# Redesigning a Minibinder Against Ribosomal Protein bL9

The target is the large ribosomal subunit protein bL9 from Alphaproteobacteria, possibly one domain of it. The binder is a 94-residue minibinder. Structures and outcomes alike are computed here: every binding effect described is a prediction, not a measurement.

Target sequence: MKVILTTNIKKLGKVGDLVQVKDGFARNYLLPKKMALRNTQNNIEHFEKIKDEIQEKENKRKENALNLIETLKKTKIEFKKESDEKKQLYGSVSKKEIQLFLEEKEIKLLSDDIKILEPIRSLGEHIIEVNPYEGINEKIKVFVKKN

Starting binder sequence: GESSLTPEQRALLRNLRILNDAYIEYLENPEIIESGGYSPEEIEEFFEDLGDNEAVLAKVYSMSDAEFEAYVAANPSLFEDLPEKILDFYILFQ

A model of the two together, with the target as the first chain:
């Protein structure tokens, strides 16, 4: 199914792009969430009438992502964990734990915007990558200390 | 009683069931999963990350519409990142 994107979607396309997707993806996700329009003449004409408004909305999302990155750079992400004699954790620090820590600091970041480059299974300093908007990536330090 | 899930809520429930089915298939056959041009490492990373949601996925799988509506309303933070995981699933398996 061909659809017209009405929002920027990482790894798929930008607002206004005509993309080919599987029917299940369109019917179960893109169309119900109003992230795309079916490729019809009426929808093309409708999109042309509102595209400046949609683009302004996307620009605000991009600005919010840049501001979030600046806030993250000023935020110390620190966990206290139990470890063995070799400084190894009994588990790992997950994307969800990082998301919840940031939420407590009033920083809203989805776990899917967080990439753990290597499993966080030891005490010390670790690097994660955050990608809150397409093309906006930043490496952020995460510290793990012993309880 | 009467189900009154919005179209978006109904789509979310359907997608969570699809995602749970895919997760269970991954657990059973992790080395055989193919995607639309993504590496085995990217697929593995996706499903390992999805493991943080395993309990939620299993719980919602058999819920009625009314149970699901109540569960989401009582636990909004459990559902904040699931739409993006569903998106990532569809992108991986295009």
């Amino acid at each position: 199914m061909k659809v017209i994107l009405t929002t920027n979607i990482k790894k798929l396309g930008k607002v206004g792009d005509l993309v080919q997707v599987k029917d299940g993806f369109a019917r179960n996700y893109l169309l119900p969430k109003k992230m795309a329009l079916r490729n019809t003449q009426n929808n093309i004409e409708h999109f042309e009438k509102i595209k400046d408004e949609i683009q302004e909305k996307e620009n605000k999302r991009k600005e919010n992502a840049l501001n979030l990155i600046e806030t993250l750079k000023k935020t110390k992400i620190e966990f206290k964990k139990e470890s063995d004699e070799k400084k190894q954790l009994y588990g790992s620090v997950s994307k969800k734990e990082i998301q919840l820590f940031l939420e407590e600091k009033e920083i809203k970041l989805l776990s899917d915007d967080i990439k753990i480059l290597e499993p966080i299974r030891s005490l010390g300093e670790h690097i994660i990558e955050v990608n809150p908007y397409e093309g906006i990536n930043e490496k952020i330090k995460v510290f793990v200390k012993k309880n | 009683g009467e189900s009154s899930l919005t179209p978006e809520q109904r789509a979310l429930l359907r997608n969570l069931r699809i995602l749970n089915d895919a997760y269970i298939e991954y657990l059973e056959n992790p080395e055989i999963i193919e995607s639309g041009g993504y590496s085995p490492e990217e697929i593995e990373e996706f499903f390992e990350d999805l493991g943080d949601n395993e309990a939620v996925l299993a719980k919602v799988y058999s819920m009625s519409d009314a149970e699901f509506e109540a569960y989401v309303a009582a636990n909004p933070s459990l559902f904040e990142d699931l739409p993006e995981k569903i998106l990532d699933f569809y992108i991986l398996f295009q």

## The starting design

In the predicted complex, the binder's helix 4 does most of the work. Its L87 rests against target I9, F25 and Y29, while Y90 covers G24, F25 and Y29 and hydrogen-bonds to N28. Further along, D81 hydrogen-bonds to target S111 and K85 forms a salt bridge with D112. The last residue, Q94, lies against V21, K22 and F25.

Helix 1 adds R14 and N15, both hydrogen-bonded to target N28, and helix 2 adds D49, which pairs with K95. One blemish is binder D88, which sits near target D112, a residue of like charge.

Each mutant below was built on the current lead and compared with it. All mutations are in the binder.

## R14Q, D81L and L87F

The mutant combining R14Q on helix 1 with D81L and L87F on helix 4 was a poorer predicted binder than the starting design, which stayed the current lead. Q14 kept only a marginal contact with target N28, and L81 lost the hydrogen bond to S111. F87 still reached I9, F25 and Y29. A likely reason is the lost polar contacts, since leucine's side chain cannot hydrogen-bond, but the three mutations were not separated.

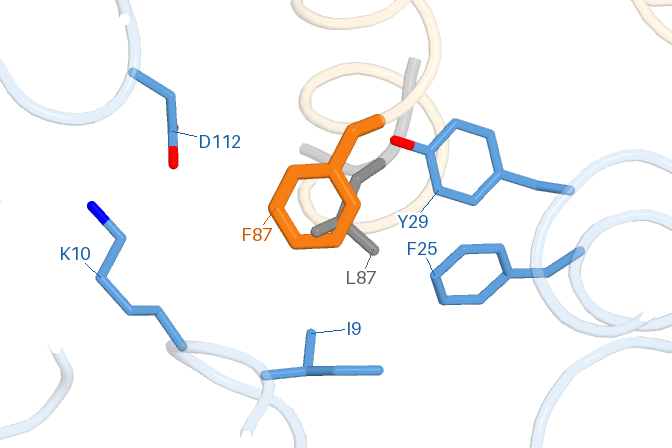
L87F beside target I9, K10, F25, Y29 and D112, with the old side chain gray, the new one orange and the target blue. Each close-up shows one of several predicted models, with close polar atoms joined by dashes; the text goes by what most predictions agree on, which may be fewer bonds.

## D49E, P83L and I91T

D49E on helix 2 was joined by P83L and I91T on helix 4, and this mutant was predicted to bind far worse than the current lead, so it was set aside. In the lead, D49 paired with target K95, the backbone of P83 hydrogen-bonded to Y29, and I91 lay against K11 and F25. The mutant gave no reliable predicted complex, so its new contacts cannot be read. Threonine is smaller and more polar than isoleucine, which may have hurt at 91, but nothing isolates it.

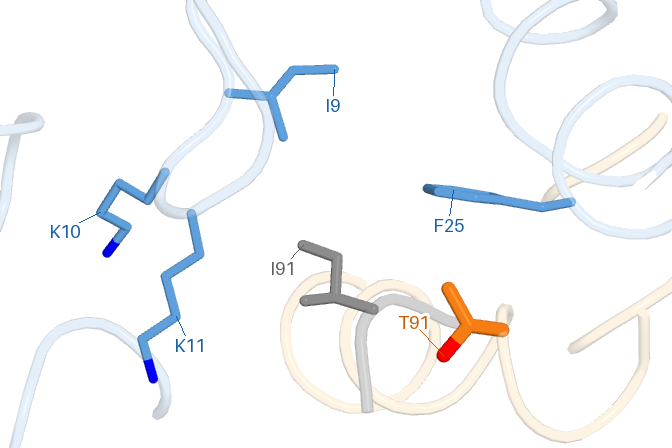
I91T laid onto the earlier design's pose, near target I9, K10, K11 and F25.

## Y38S

Y38 sits in a loop at the edge of the interface. The single mutation Y38S made a better predicted binder, and it became the current lead. The tyrosine had only grazed target K11, and the serine has no lasting contact with the target at all. The contacts therefore do not explain the gain; they show only that the tyrosine was doing little there.

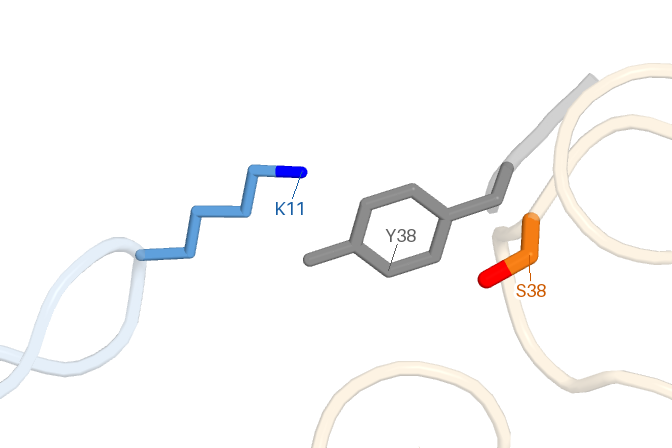
Y38S and target K11.

## N15L, E80Q and D88H

Next came N15L on helix 1 with E80Q and D88H on helix 4. This mutant scored far below the current lead, which was kept. Before the change, N15 both touched target N28 and hydrogen-bonded to its backbone, E80 formed a salt bridge with K108, and D88 sat near the like-charged D112. Again the prediction settled on no trustworthy pose. Leucine cannot replace asparagine's hydrogen bond, and neutral glutamine cannot keep the salt bridge; either loss may have contributed.

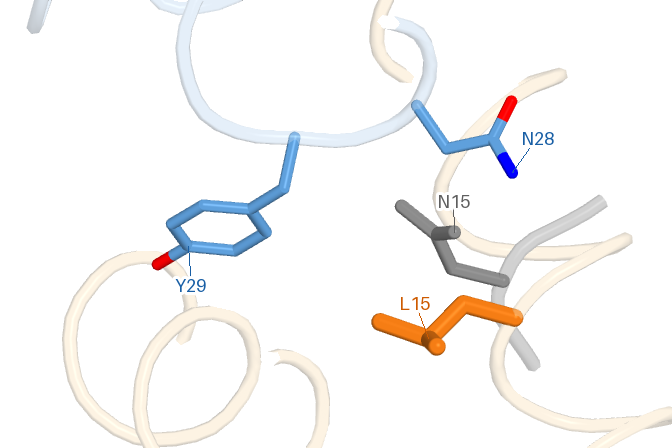
N15L laid onto the earlier design's pose, near target N28 and Y29.

## E8K, E45Y and D88E

With E8K on helix 1, E45Y on helix 2 and D88E on helix 4, the mutant was a poorer predicted binder, and the lead did not change. K8 touched target P32 as lightly as E8 had, and position 45 had no steady contact before or after. E88 no longer sat close to D112. The visible loss was at an unmutated residue, E80, whose salt bridge with target K108 disappeared. That may account for some of the drop, though the contacts do not show which mutation caused it.

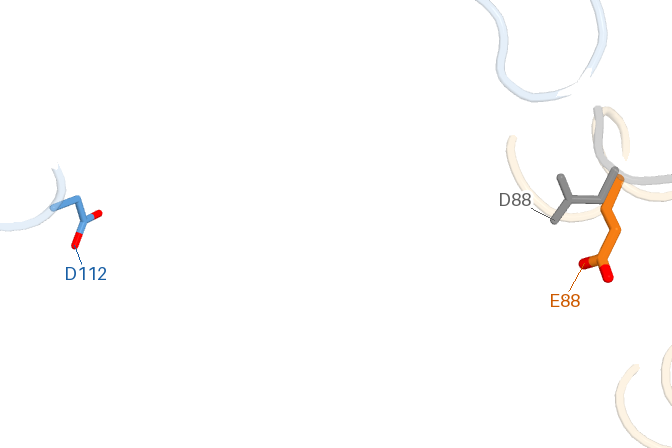
D88E near target D112.

## P83D and E84Q

The neighboring mutations P83D and E84Q, both on helix 4, gave a mutant that scored above the current lead and replaced it. P83 had offered only a backbone hydrogen bond to target Y29. D83 hydrogen-bonded to Y29 through its side chain, lay against it, and formed a salt bridge with K33. Q84 kept its contact with L110 but lost the one with D112, and two hydrogen bonds, from D81 and K85, were lost nearby. The new acid facing a lysine is the likeliest source of the gain, although the pair was tested only together.

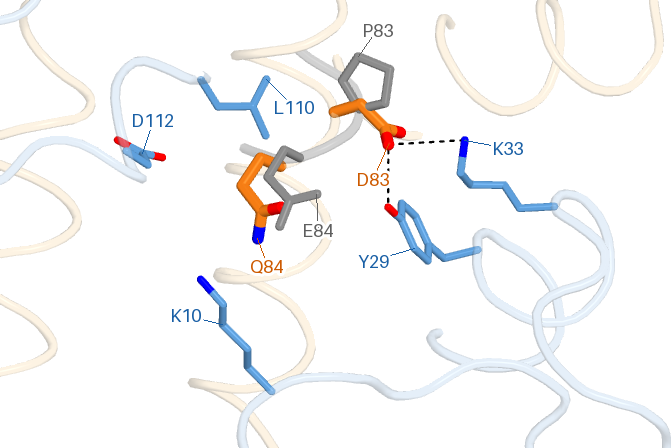
P83D and E84Q with target K10, Y29, K33, L110 and D112.

## D81R, Y90R and F93Y

Three helix 4 mutations, D81R, Y90R and F93Y, were added to the new lead, and the result was predicted to bind far worse. The lead stood. There, D81 hydrogen-bonded to target Q99 and to the backbone of S111, Y90 lay against F25 and Y29, and the backbone of F93 bonded to K22. No dependable pose emerged for the mutant. Putting a charged arginine in place of an aromatic ring beside F25 and Y29 is one plausible cause; reversing the charge at 81 is another.

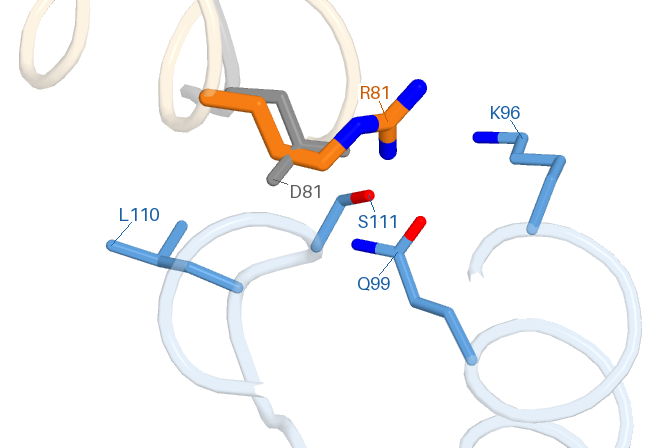
D81R laid onto the earlier design's pose, near target K96, Q99, L110 and S111.

## N15Q, D81K and Q94L

N15Q on helix 1, D81K on helix 4 and Q94L at the chain's end were combined, and the mutant fell far below the current lead, which was retained. Q15 reproduced N15's contacts with target N28. K81, however, had no steady contact where D81 had bonded to Q99 and the backbone of S111. L94 touched L12 and F25 but lost glutamine's hydrogen bonds to the backbones of Q20 and K22. The loss of polar contacts at 81 and 94 probably mattered, in unknown shares.

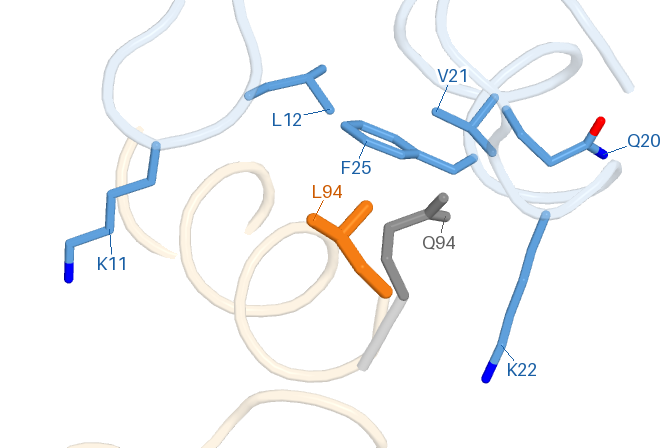
Q94L with target K11, L12, Q20, V21, K22 and F25.

## Q94R

Taken alone, Q94R was predicted to bind about as well as the current lead, so it was not carried forward. R94 kept its contact with target F25 but lost V21 and the hydrogen bonds to the backbones of Q20 and K22. On paper that is a clear loss, yet the prediction barely registered it. The contacts do not say why; the end of the chain may simply contribute little.

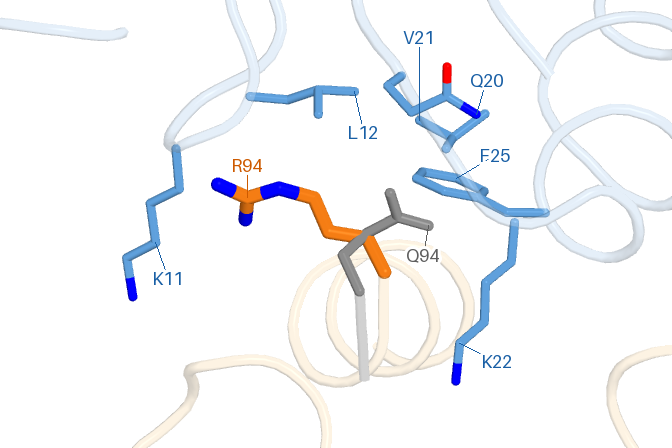
Q94R with target K11, L12, Q20, V21, K22 and F25.

## A11G, Y90M and I91M

A11G on helix 1 was grouped with Y90M and I91M on helix 4, and this mutant was a poorer predicted binder than the lead, which remained in place. G11 lost A11's light touch on target N28 and P32, and N15 no longer lay against N28. M90 still covered F25 and Y29, and M91 even added K11 and L12 to F25. Contact counts at 90 and 91 thus do not explain the decline. Losing the aromatic ring at 90 may have mattered, but that is a guess.

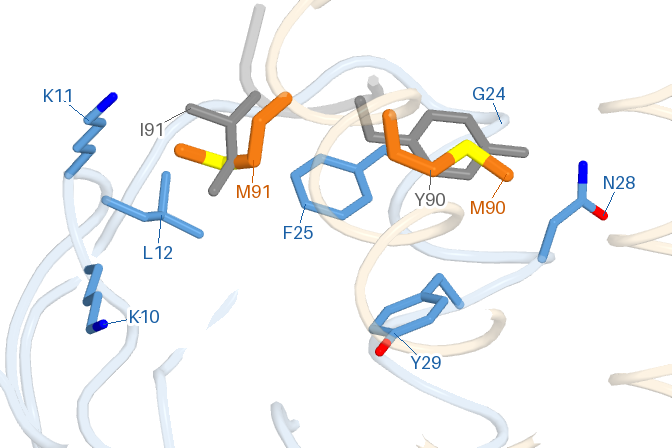
Y90M and I91M with target K10, K11, L12, G24, F25, N28 and Y29.

## A11V, R14F and F93L

A11V and R14F on helix 1, together with F93L on helix 4, produced a better predicted binder, and it became the current lead. V11 settled against target P32, and F14 against N28, where A11 and R14 had made only slight contact. L93 kept the backbone hydrogen bond to K22, which does not depend on the side chain. N15 stopped lying against N28. Larger nonpolar side chains on helix 1 probably helped by covering more of the target, but the share of each mutation is unknown.

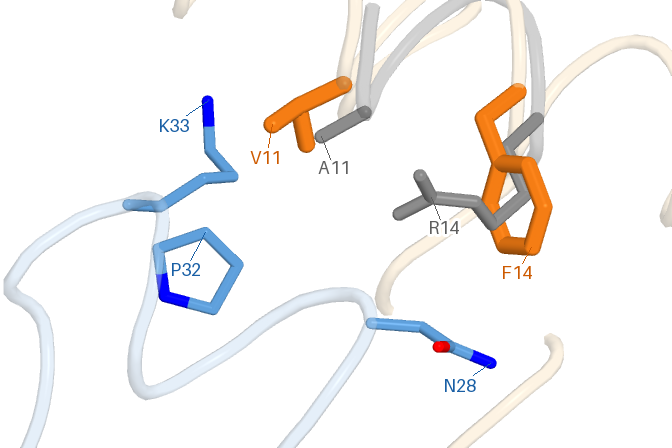
A11V and R14F with target N28, P32 and K33.

## P7E

P7 lies near the start of helix 1 and had no steady contact with the target. The P7E mutant came out level with the current lead, which was kept. E7 managed only a faint touch on target P32, so there was little new contact to reward.

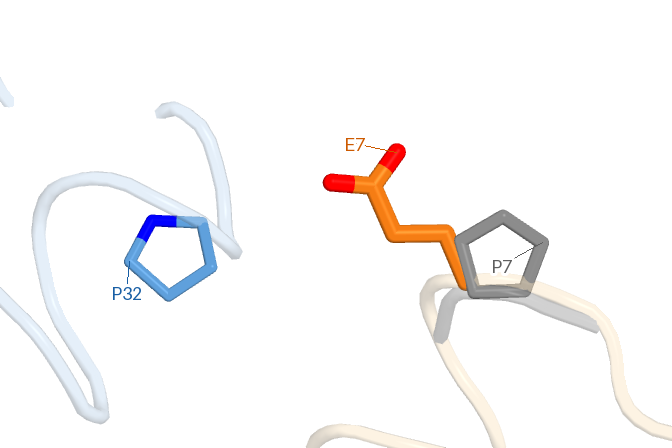
P7E near target P32.

## E80W, K85R and L87T

Helix 4 next received E80W, K85R and L87T, and the mutant was predicted to bind far worse than the lead, which survived. W80 lay against target K108, L109 and L110 but gave up E80's salt bridge with K108. R85 exchanged the salt bridge with D112 for a hydrogen bond to S111. T87 kept Y29 but lost I9 and F25. The smaller, more polar threonine probably left that nonpolar patch poorly covered, though the other two mutations may share the blame.

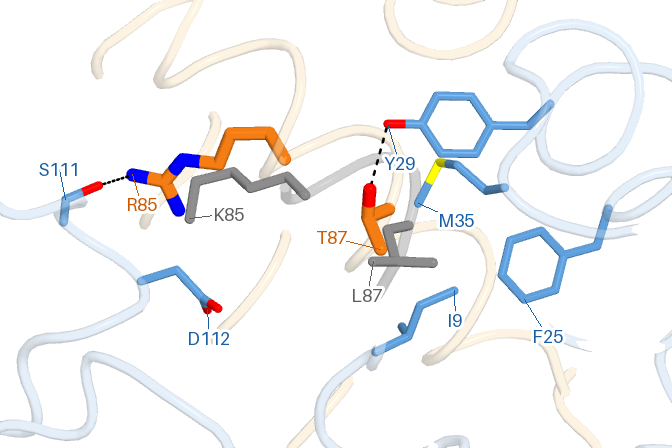
K85R and L87T with target I9, F25, Y29, M35, S111 and D112.

## D49E, D81E and D88S

D49E on helix 2 and D81E and D88S on helix 4 made a mutant that scored above the current lead and took its place. E49 formed a salt bridge with target K95 that D49 no longer made in the lead. E81 held Q99 and S111 but dropped D81's salt bridge with K96. S88 removed a negative charge from beside D112 and hydrogen-bonded to it instead. Easing that repulsion is a reasonable partial explanation, but the three mutations were not separated.

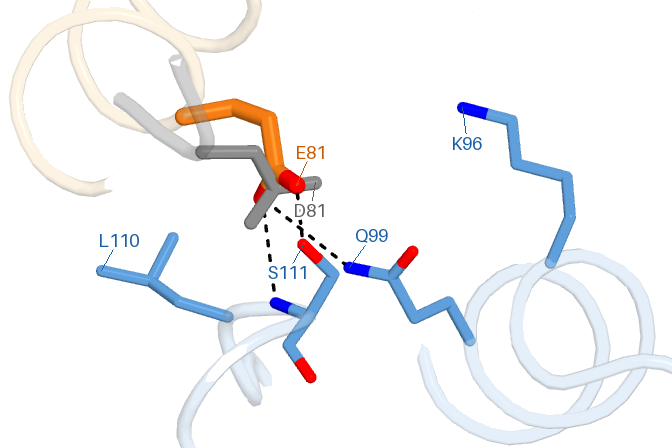
D81E with target K96, Q99, L110 and S111.

## S88N and Q94I

With S88N and Q94I, the mutant was a poorer predicted binder, and the lead held. N88 kept the hydrogen bond to target D112. I94 kept only F25, losing V21, K22 and the backbone hydrogen bonds to Q20 and K22. Since Q94R had lost those same bonds at no clear cost, they are not a sufficient explanation. Unmutated Q84 and Y90 also lost hydrogen bonds, to D112 and D113 and to N28 respectively, which may be part of the answer.

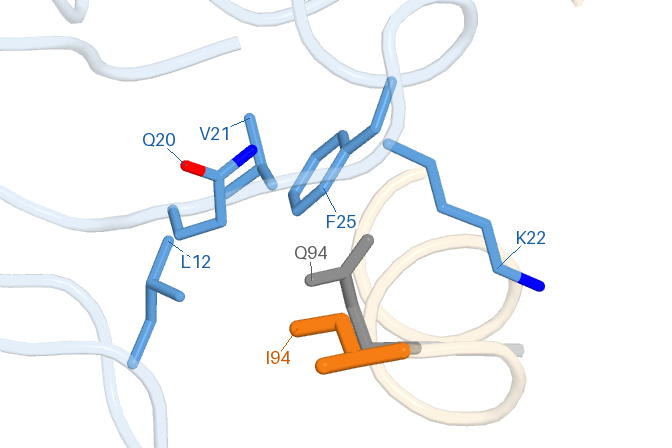
Q94I with target L12, Q20, V21, K22 and F25.

## E81L

The single mutation E81L, on helix 4, was predicted to bind far worse than the current lead, which was kept. E81 had hydrogen-bonded to target Q99 and S111; L81 merely brushed L110. Q84 and E80 also lost contacts nearby. Because nothing else was mutated, the fall belongs to this change, and the likely reason is that leucine cannot make the glutamate's hydrogen bonds.

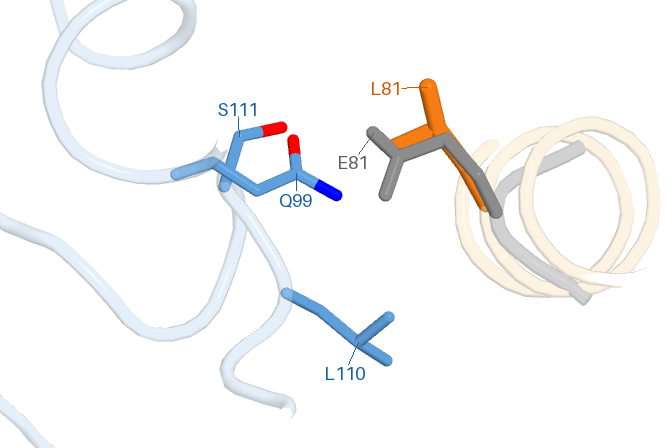
E81L with target Q99, L110 and S111.

## E49N

On helix 2, E49N alone left the prediction about where it was, and the lead was unchanged. N49 barely met target K95, so the salt bridge was gone, along with the negative charge close to D112. Losing an attraction and a repulsion together may have roughly canceled out.

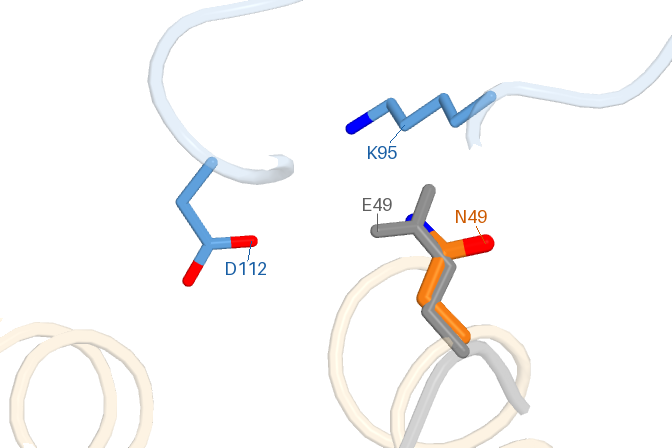
E49N with target K95 and D112.

## E49D, L87E and I91V

E49D on helix 2 was combined with L87E and I91V on helix 4, and the mutant scored far below the current lead, which was not replaced. D49 lost the salt bridge with target K95, while V91 still touched F25 and gained K11. E87 kept Y29 but lost I9 and F25. A charged side chain suits that nonpolar patch badly, which is the likeliest reason, though it was not tested alone.

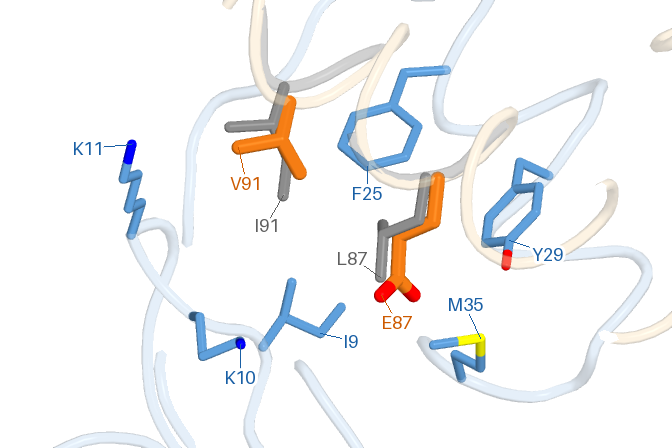
L87E and I91V with target I9, K10, K11, F25, Y29 and M35.

## The best design

The overall best is the mutant that brought in D49E, D81E and D88S. It also carries Y38S, P83D, E84Q, A11V, R14F and F93L, and it is predicted to bind far better than the starting design.

Final binder sequence: GESSLTPEQRVLLFNLRILNDAYIEYLENPEIIESGGSSPEEIEEFFEELGDNEAVLAKVYSMSDAEFEAYVAANPSLFEELDQKILSFYILLQ

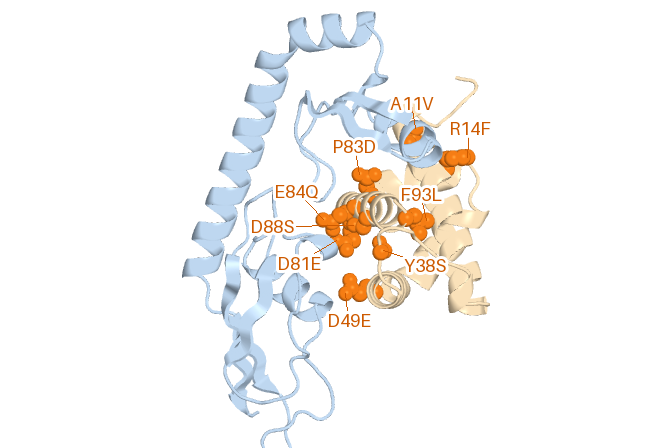
The whole final complex, with the target pale blue, the binder pale orange and the side chains that differ from the start shown as orange spheres.

## What this target wants from a binder

The predictions favor a helix 4 that is nonpolar where it meets target I9, F25 and Y29, and polar or acidic where it meets K33, Q99, K108 and S111. Position 81 gives the firmest lesson: it needs an acid that can hydrogen-bond to Q99 and S111. Leucine there was costly on its own, and the mutants with leucine, arginine or lysine in place of the original aspartate also did poorly.

At 87, leucine is the best choice seen; phenylalanine, threonine and glutamate all appeared in losing mutants, though never alone. Y90 likewise looks worth keeping, as does E80 opposite K108, with the same doubt. Aspartate at 83, facing Y29 and K33, came with a gain shared with E84Q. Near the acidic D112, serine at 88 appeared in a better mutant, while the acids there risk repulsion.

On helix 1, valine at 11 and phenylalanine at 14 seem to suit P32 and N28, and N15 is best left alone. Positions 7, 49 and 94 each tolerated a single mutation, so they are poor places to seek large gains. At 38, serine was favored over tyrosine for reasons the contacts do not reveal. Above all, avoid trading helix 4's hydrogen-bonding acid for a nonpolar side chain, or placing charge on the nonpolar patch.